# Computed effects of mutations in a 63-residue minibinder against a Streptomyces DUF6082 family protein

The target is a DUF6082 family protein from Streptomyces, and the sequence may be one domain of it.

Target: MELDETALRRTSLAHQQRMHWELLTRALDDPSLAEVMDPYDKGIPAERRRQFIYANAWYVYLYHVHQAGLVSRDELYAALREYFQSPIFREYWEASRHMRASLDADSAEARMGRMVDGLVEDIDAADTDEWWVVGTPPSD

Starting minibinder, the first reference: MREEVERLFFELRKKDPDVVLALPNEKGEVAIHIVKENVDITVERLNLEEAEAFLRRKIEEAR

Backbone model:
């Protein structure tokens, strides 16, 4: 009982996250391994399902670096805006919606998910390339 | 119109950094995103008249 249990648990979780990334990397390199843990509807082509696994890896990475304090709220929002310019990233978001339905509404993961829901909806609805966003105002 | 809404948006952003996006759409609306430091988002989707009134009110509240 002399060890700091909180610090030991944090270190163990970081190692588990690293191992999880390594497993994901193997699945991205080999379609047969990807099928073992592929959560997407089989009506979606296998190549597109692999693209969604990759998109999810980027999304989860950004979540963790923000939770660790390595990126600010503004940096988080800007990065997600960039990610979701990709139509494939937006498809990923819709295809994975049911996987997020059980999150506690007050969780940080749920708050980030709702922020992305707003971004995706309004990117899809935009009638112009004109964007009034975080950062330097457009030139007059 | 949209130019006045755009001007008001950038005026408000100078006073309230939580206001992160204003985006016009095909329906003549503007989507306004307000994101707190804890990432909690509020989205307003307003026609141009409503958006102007909303932004003027928020600017006045920020004085």
């Amino acid at each position: 009982m002399e060890l700091d249990e909180t610090a030991l648990r944090r270190t163990s979780l970081a190692h588990q996250q690293r191992m999880h990334w390594e497993l994901l990397t193997r699945a991205l390199d080999d379609p047969s391994l990807a099928e073992v843990m592929d959560p997407y509807d089989k009506g979606i082509p296998a190549e597109r399902r692999r693209q969604f696994i990759y998109a999810n890896a980027w999304y989860v990475y950004l979540y963790h670096v923000h939770q660790a304090g390595l990126v600010s709220r503004d940096e988080l929002y800007a990065a997600l805006r960039e990610y979701f310019q990709s139509p494939i990233f937006r498809e990923y978001w819709e295809a994975s919606r049911h996987m997020r339905a059980s999150l506690d509404a007050d969780s940080a993961e749920a708050r980030m998910g709702r922020m992305v829901d707003g971004l995706v909806e309004d990117i899809d609805a935009a009638d112009t390339d004109e964007w009034w966003v975080v950062g330097t105002p457009p030139s007059d | 119109m949209r130019e006045e809404v755009e001007r008001l948006f950038f005026e408000l952003r100078k006073k309230d950094p939580d206001v992160v996006l204003a985006l016009p759409n095909e329906k003549g609306e503007v989507a306004i995103h307000i994101v707190k430091e804890n990432v909690d988002i509020t989205v307003e989707r307003l026609n141009l008249e409503e958006a102007e009134a909303f932004l003027r009110r928020k600017i006045e509240e920020a004085r």

All structures and effects described here are computed with a structure prediction model, not measured, and may not reflect real binding.

## 1. V20I + L21W + N38E

This triple mutation is predicted to impair binding severely, so the starting design stays the reference. V20 and L21 sit in the binder's first strand. V20 packs on the target's Y77 and V134 and pairs backbone to backbone with V134, while L21 packs on Y77, W131 and V133. N38, in a loop, makes a backbone H-bond to the target's R111. In the variant, none of the three new residues is placed reliably. The bulk of W21 may be hard to fit among these contacts, but the round cannot separate the three changes.

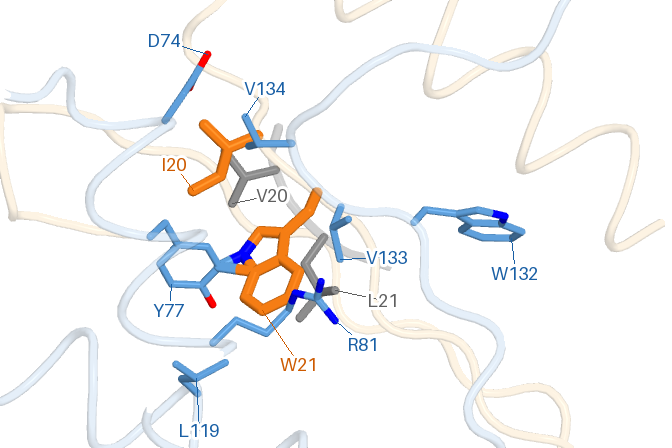
Close-up of V20I and L21W near the target's Y77, W132, V133 and V134, with the old side chains in gray, the new ones in orange and the target's residues in blue. Each close-up shows one of several predicted models, with close polar atoms joined by dashes; only those that persist from model to model count as bonds in the text.

## 2. F10E

F10E is predicted to be tolerated, with no real change in score, and the reference stands. In the binder's first helix, F10 packs on the target's W132 and P137. E10 gives up that aromatic packing and makes only slight contact with P138. Elsewhere, the binder's A22 loses its backbone pairing with W132, while its D40 gains a salt bridge with the target's R114. The level result suggests that an aromatic ring is not essential at this position.

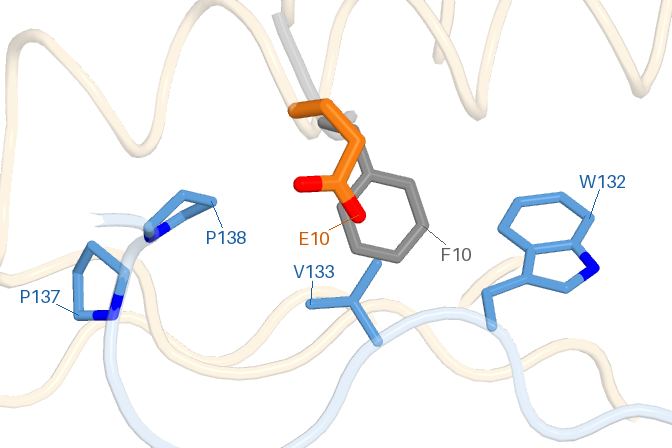
Close-up of F10E near the target's W132, P137 and P138.

## 3. E26R

E26R outperforms the reference in silico and becomes the new reference. E26 lies in a binder loop against the target's D127, an acid facing an acid. R26 instead packs on A125, and its side chain H-bonds to the backbone of D124 and A126. Its own backbone pairs with that of A125, and the neighboring P24 gains a backbone pairing with D127. A likely reason for the gain is charge: a positive side chain suits this acidic stretch better than a negative one.

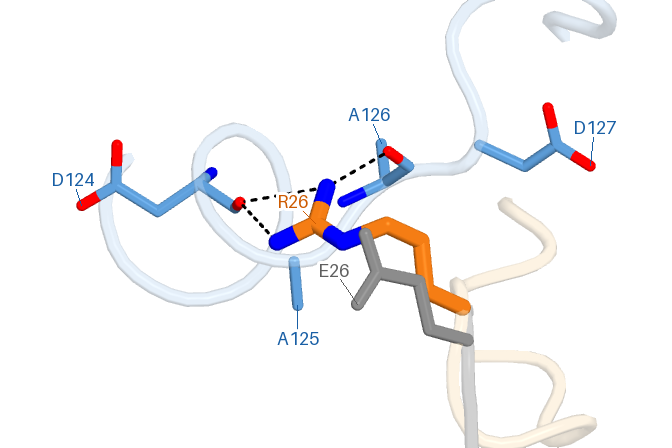
Close-up of E26R near the target's D124, A125, A126 and D127.

## 4. L21A

L21A is superior by the score, a clear gain, and is carried forward on top of E26R. In the reference, L21 packs on the target's Y77 and V133 from the first strand. The much smaller A21 keeps Y77 but gives up V133. Around it, the binder's V20 gains packing on R73 and H33 gains packing on Y77, while L23 loses A126. These modest exchanges do not clearly explain the improvement; perhaps a smaller side chain simply lets its neighbors settle better.

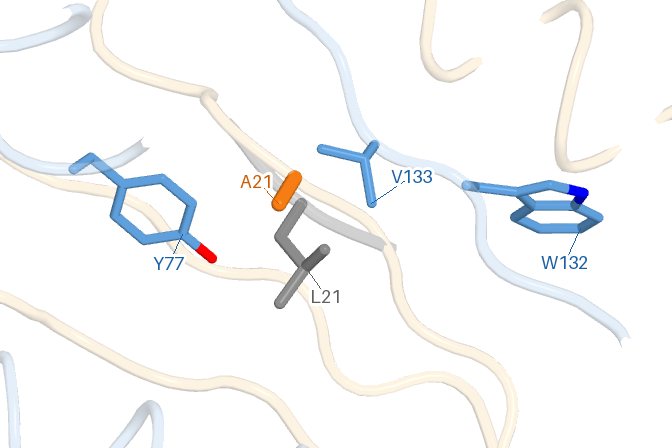
Close-up of L21A near the target's Y77, W132 and V133.

## 5. E6K + R13H + N25L

Together these mutations score level with the reference, which is kept. E6 and R13 are in the first helix. E6 packs on the target's W132; K6 does too, and adds a salt bridge with E130. R13 packs on V134 and pairs with D74, though it also lies near the like-charged R73. H13 retains only the V134 packing. N25, at the end of the first strand, packs on A125, and L25 reaches D122 as well. The gained and lost charge pairs may offset each other, but the round does not isolate them.

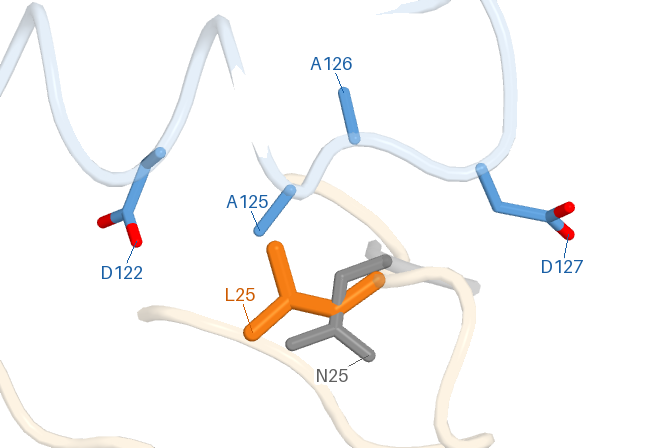
Close-up of N25L near the target's D122, A125, A126 and D127.

## 6. L23I + I41T + V43I

This combination is computed to be favorable and becomes the new reference. In the first strand, I23 packs on the target's D122 and W131 just as L23 does. In the third strand, T41 keeps I41's packing on M115, while V43, which only grazes D122, gives way to an I43 that packs on G118. The binder's E6 also gains an H-bond to W132, and D40 loses its packing on R111. The extra nonpolar contact from I43 may help, but the credit belongs to the set, since no mutation is tested alone.

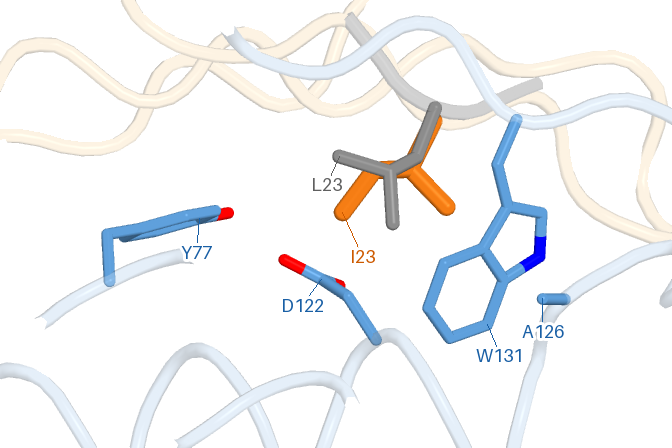
Close-up of L23I near the target's Y77, D122, A126 and W131.

## 7. N38V

N38V is predicted to be strongly damaging, and the reference is unchanged. The loop residue N38 makes a backbone H-bond to the target's R111, and V38 makes the same one. Farther away, the binder's V5 loses its packing on W132, P24 trades E130 for W131, and R26 gains D127. The local contacts therefore do not account for so large a drop. One possibility is that this loop favors a polar side chain over a nonpolar one.

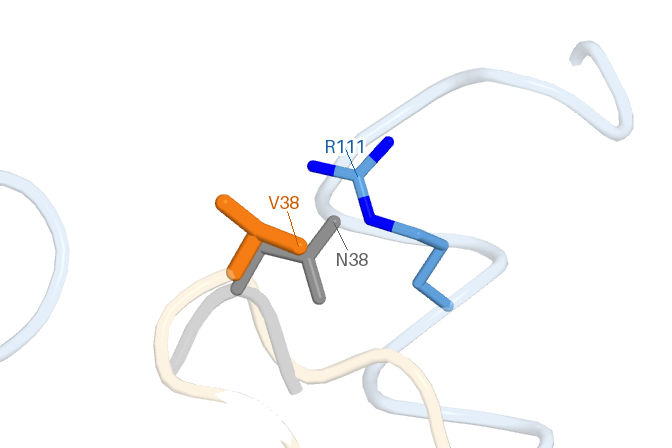
Close-up of N38V near the target's R111.

## 8. R2K + E6K + D40S

The score barely moves with these three mutations, and the reference remains in place. In the first helix, R2 forms salt bridges with the target's D127 and E130 and packs on E130; K2 keeps only the salt bridge with E130. K6 still packs on W132 but lacks E6's H-bond to it. In the third strand, D40 and S40 alike make only marginal contact with R111. Retaining a positive charge at position 2 may help to limit the cost.

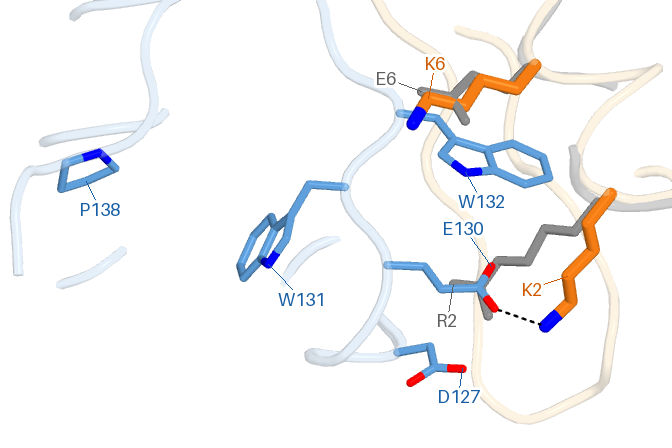
Close-up of R2K and E6K near the target's D127, E130, W132 and P138.

## 9. D40Q

D40Q is predicted to be neutral, so the reference stays as it is. D40 is a third-strand residue at the margin of the interface, where it only skims the target's R111. Q40 does the same, without the negative charge. With so little contact on either side of the change, a flat result is unsurprising: an acid near an arginine adds little if the two do not engage.

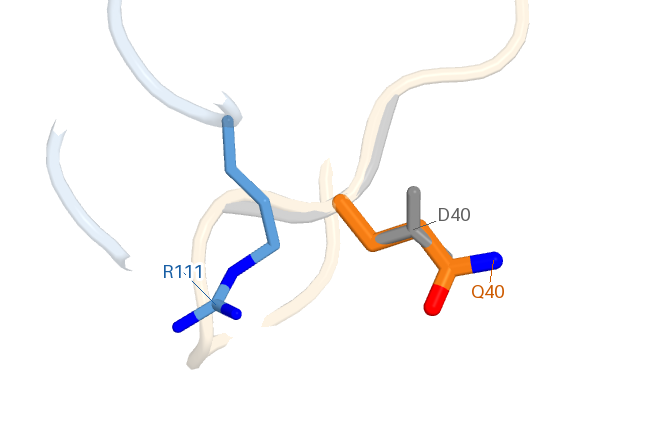
Close-up of D40Q near the target's R111.

## 10. E6K + K27N + V39L

In silico, this set performs on a par with the reference, which is retained. K6 replaces E6's H-bond to the target's W132 with a salt bridge to E130, still packs on W132 and also reaches P138. Loop residue 27 has no lasting target contact as either K or N. In the third strand, V39 packs on M112 and M115, whereas L39 packs on H66, L76, R111 and M112. The wider nonpolar reach of L39 brings no visible gain within this set.

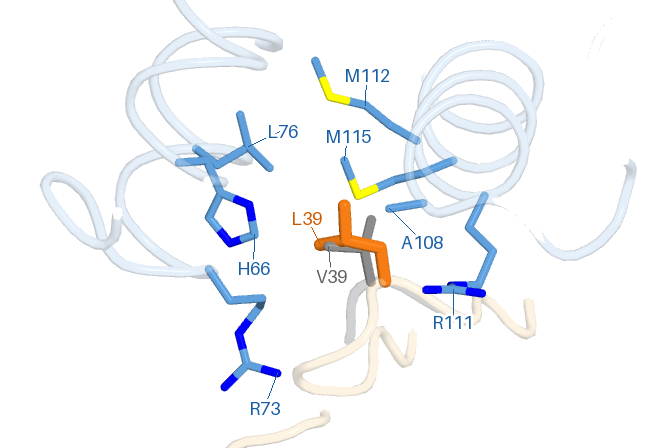
Close-up of V39L near the target's H66, L76, R111, M112 and M115.

## 11. A22L

A22L leaves the predicted ranking essentially unchanged, and the reference is kept. A22 is a first-strand residue that packs on the target's W132 and pairs with it backbone to backbone. L22 preserves both contacts, although the binder's V5 loses its own packing on W132. A larger nonpolar side chain appears compatible with this aromatic neighbor, but its extra size earns nothing measurable by the score.

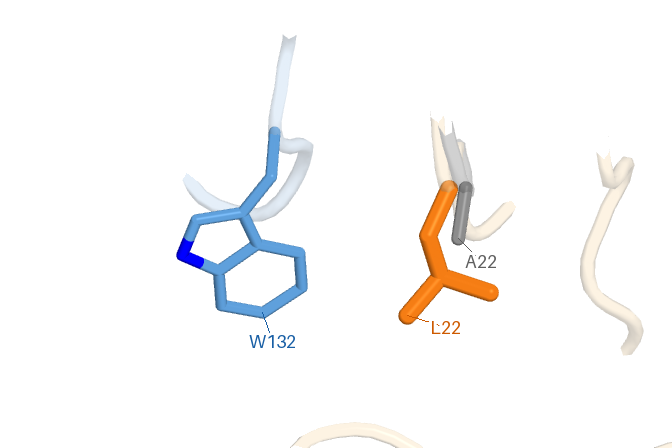
Close-up of A22L near the target's W132.

## 12. N25L

Alone on the current reference, N25L is again predicted to be tolerated without benefit, so nothing is carried forward. N25 packs on the target's A125, and L25 adds packing on D122. The binder's R26 gains D127, but R2 loses its salt bridge with E130 and P24 its packing on the same residue. The added contact may be of limited value because a nonpolar leucine has little to offer an acid such as D122.

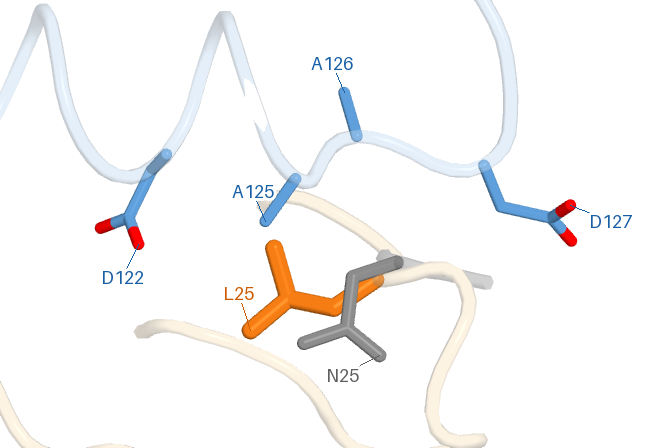
Close-up of N25L near the target's D122, A125, A126 and D127.

## 13. E6K + F9L + A22R

This trio is far inferior by the score, and the reference holds. All three residues contact the target's W132. K6 keeps its packing there and gains a salt bridge with E130. L9, however, makes only slight contact where F9 packs, and R22 keeps A22's backbone pairing but not its packing. Weaker nonpolar and aromatic contact with W132 is a plausible cause. The effects of F9L and A22R cannot be told apart, while E6K also appears in sets that hold level.

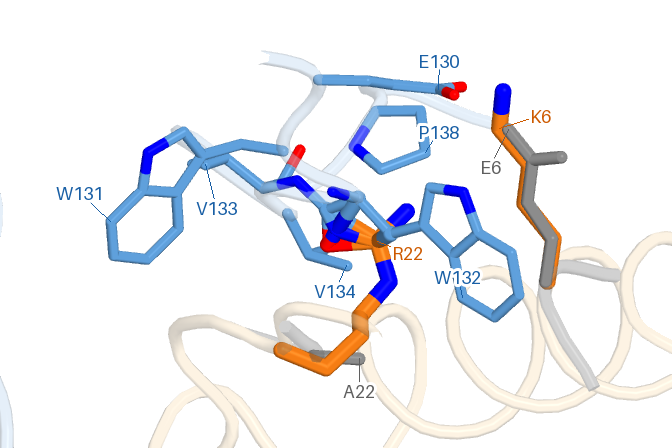
Close-up of E6K and A22R near the target's E130, W131, W132 and P138.

## 14. E6K + I23M + V39F

The predicted effect of this set is neutral, and the reference does not change. K6 packs on the target's W132 but loses E6's H-bond to it. M23 repeats I23's packing on D122 and W131. The aromatic F39 spreads from V39's partners, M112 and M115, to H66, L76, A108 and R111 as well, and the binder's D40 gains a salt bridge with R111. This part of the target seems to accept a large nonpolar side chain, yet the wider contact does not raise the score.

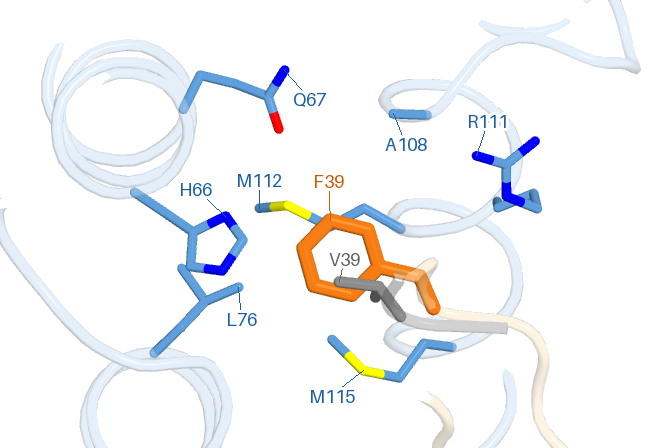
Close-up of V39F near the target's H66, L76, A108, R111, M112 and M115.

## 15. V35I + E37P + R45Q

These mutations are computed to be highly unfavorable together, so the reference survives. In the second strand, I35 retains V35's packing on the target's R73, Y77 and M115 and its backbone H-bond to R73. The loop residue E37 packs on R73 and forms a salt bridge with it; P37 hardly makes contact. In the third strand, R45 bridges to E121 and D122, while Q45 only brushes D122. The loss of charge pairing at both 37 and 45 may explain the drop, though their shares remain unknown.

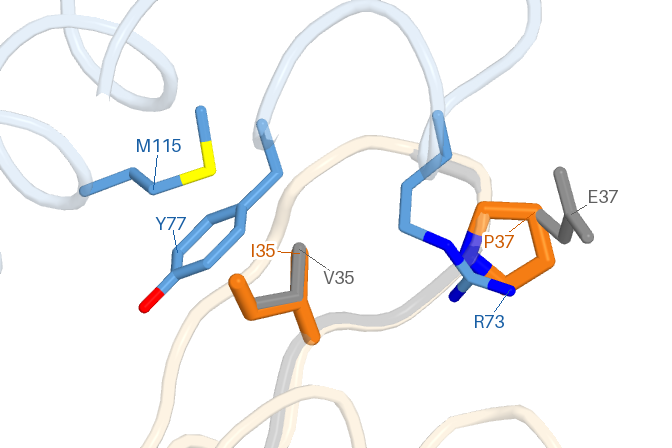
Close-up of V35I and E37P near the target's R73, Y77 and M115.

## 16. R45S

Tested alone, R45S is predicted to impair binding badly, and the reference is kept. R45 packs on the target's E121 and forms salt bridges with both E121 and D122. S45 is short and uncharged, and the model does not place it reliably. The likely reason is the loss of a long, positive side chain facing two acids.

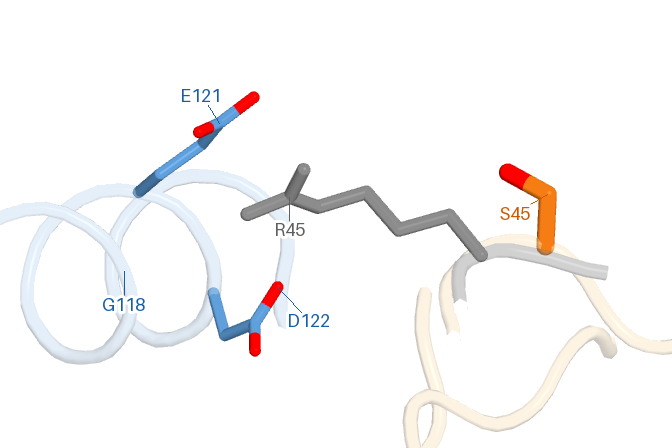
Close-up of R45S near the target's G118, E121 and D122.

## 17. R2F + F10I + I43Y

This set underperforms in silico by a wide margin, leaving the reference untouched. F2 packs on the target's W132 but abandons R2's salt bridges with D127 and E130. I10 has no lasting contact, whereas F10 packs on W132 and P138. Y43 keeps I43's packing on G118, adds M115 and H-bonds to the backbone of M115. Lost charge pairing at position 2 may contribute, but the three effects are not separated.

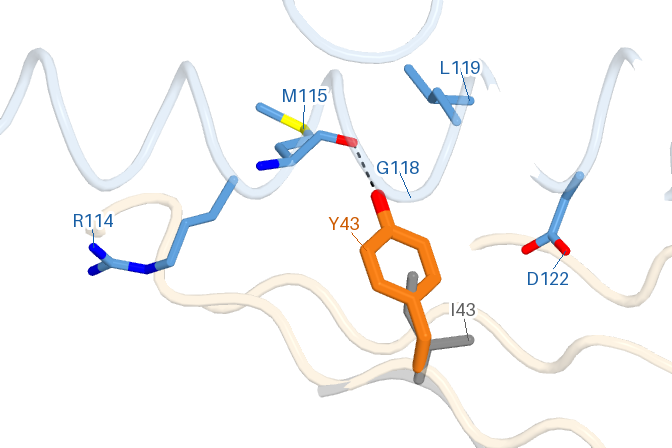
Close-up of I43Y near the target's R114, M115, G118, L119 and D122.

## 18. V35Q + E37Q + R45K

Binding is predicted to suffer heavily from this combination, and the reference remains. Q35 keeps the backbone H-bond to the target's R73 and the packing on R73 and M115, but loses Y77. Q37 still packs on R73 without E37's salt bridge. K45 maintains the salt bridges with E121 and D122 but not R45's packing on E121. Placing a polar side chain at 35 and removing the charge at 37 are both plausible causes, and the round cannot choose between them.

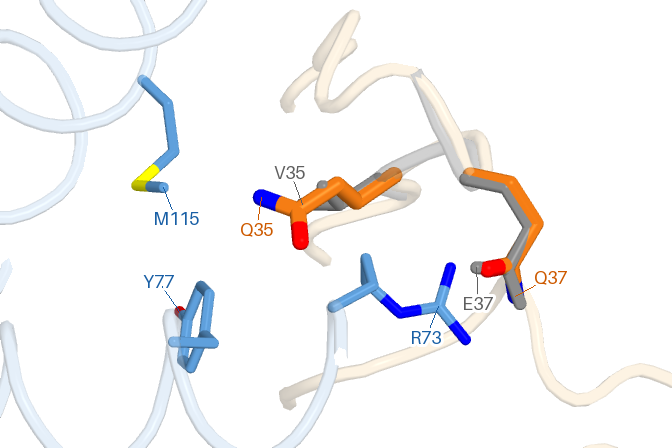
Close-up of V35Q and E37Q near the target's R73, Y77 and M115.

## 19. A21E

A21E is predicted to make no meaningful difference, and the reference stands. A21 packs on the target's Y77 and V133. E21 keeps Y77, gives up V133 and forms a salt bridge with R81. Elsewhere, the binder loses R2's salt bridge with D127, E6's H-bond to W132 and R13's salt bridge with D74. The new charge pair may be offset by these losses.

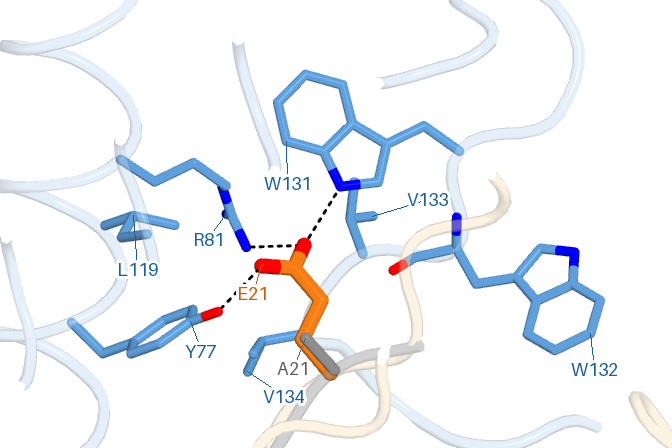
Close-up of A21E near the target's Y77, R81, W132 and V133.

## Final design

The best design by the score combines E26R, L21A and the set L23I + I41T + V43I. It is predicted to be far superior to the starting design.

Final minibinder: MREEVERLFFELRKKDPDVVAAIPNRKGEVAIHIVKENVDTTIERLNLEEAEAFLRRKIEEAR

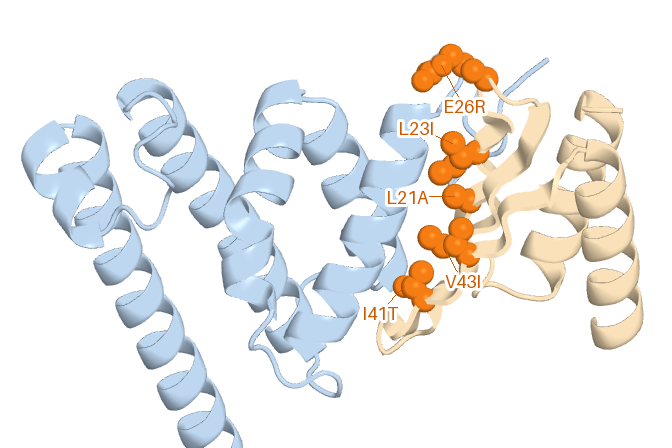
The whole final complex, with the target in pale blue, the binder in pale orange and the side chains that differ from the start as orange spheres.

## What this target wants from a binder

The predictions favor matching charge to the target's acidic and basic patches. The clearest case is position 45, where a long, positive arginine faces E121 and D122: serine alone is strongly damaging, and glutamine and lysine both appear in sets that fail. At position 26, arginine is preferred to glutamate beside D124 to D127. Acids at 18 and 37 pair with the target's R73; sets that remove the charge at 37 do poorly, though other mutations accompany them, and 18 is untested.

Around W132, the binder presents nonpolar and aromatic side chains from its helix and first strand. Position 10 tolerates glutamate, and position 22 accepts leucine. Losing packing at 9 and 22 together is risky, although neither loss is isolated.

Position 21 favors a small alanine over leucine and also tolerates glutamate; tryptophan appears only in a failed set. Position 38 is best left as asparagine: valine is strongly damaging alone, for reasons the contacts do not show. Isoleucine at 23 and 43 with threonine at 41 is favorable as a group.

Positions 25 and 40 are permissive in single tests, and 39 accepts larger nonpolar side chains within neutral sets. Extra contact there earns no predicted gain, so what matters most is to keep the arginine at 45, avoid an acid at 26 and not assume that more contact means a better design.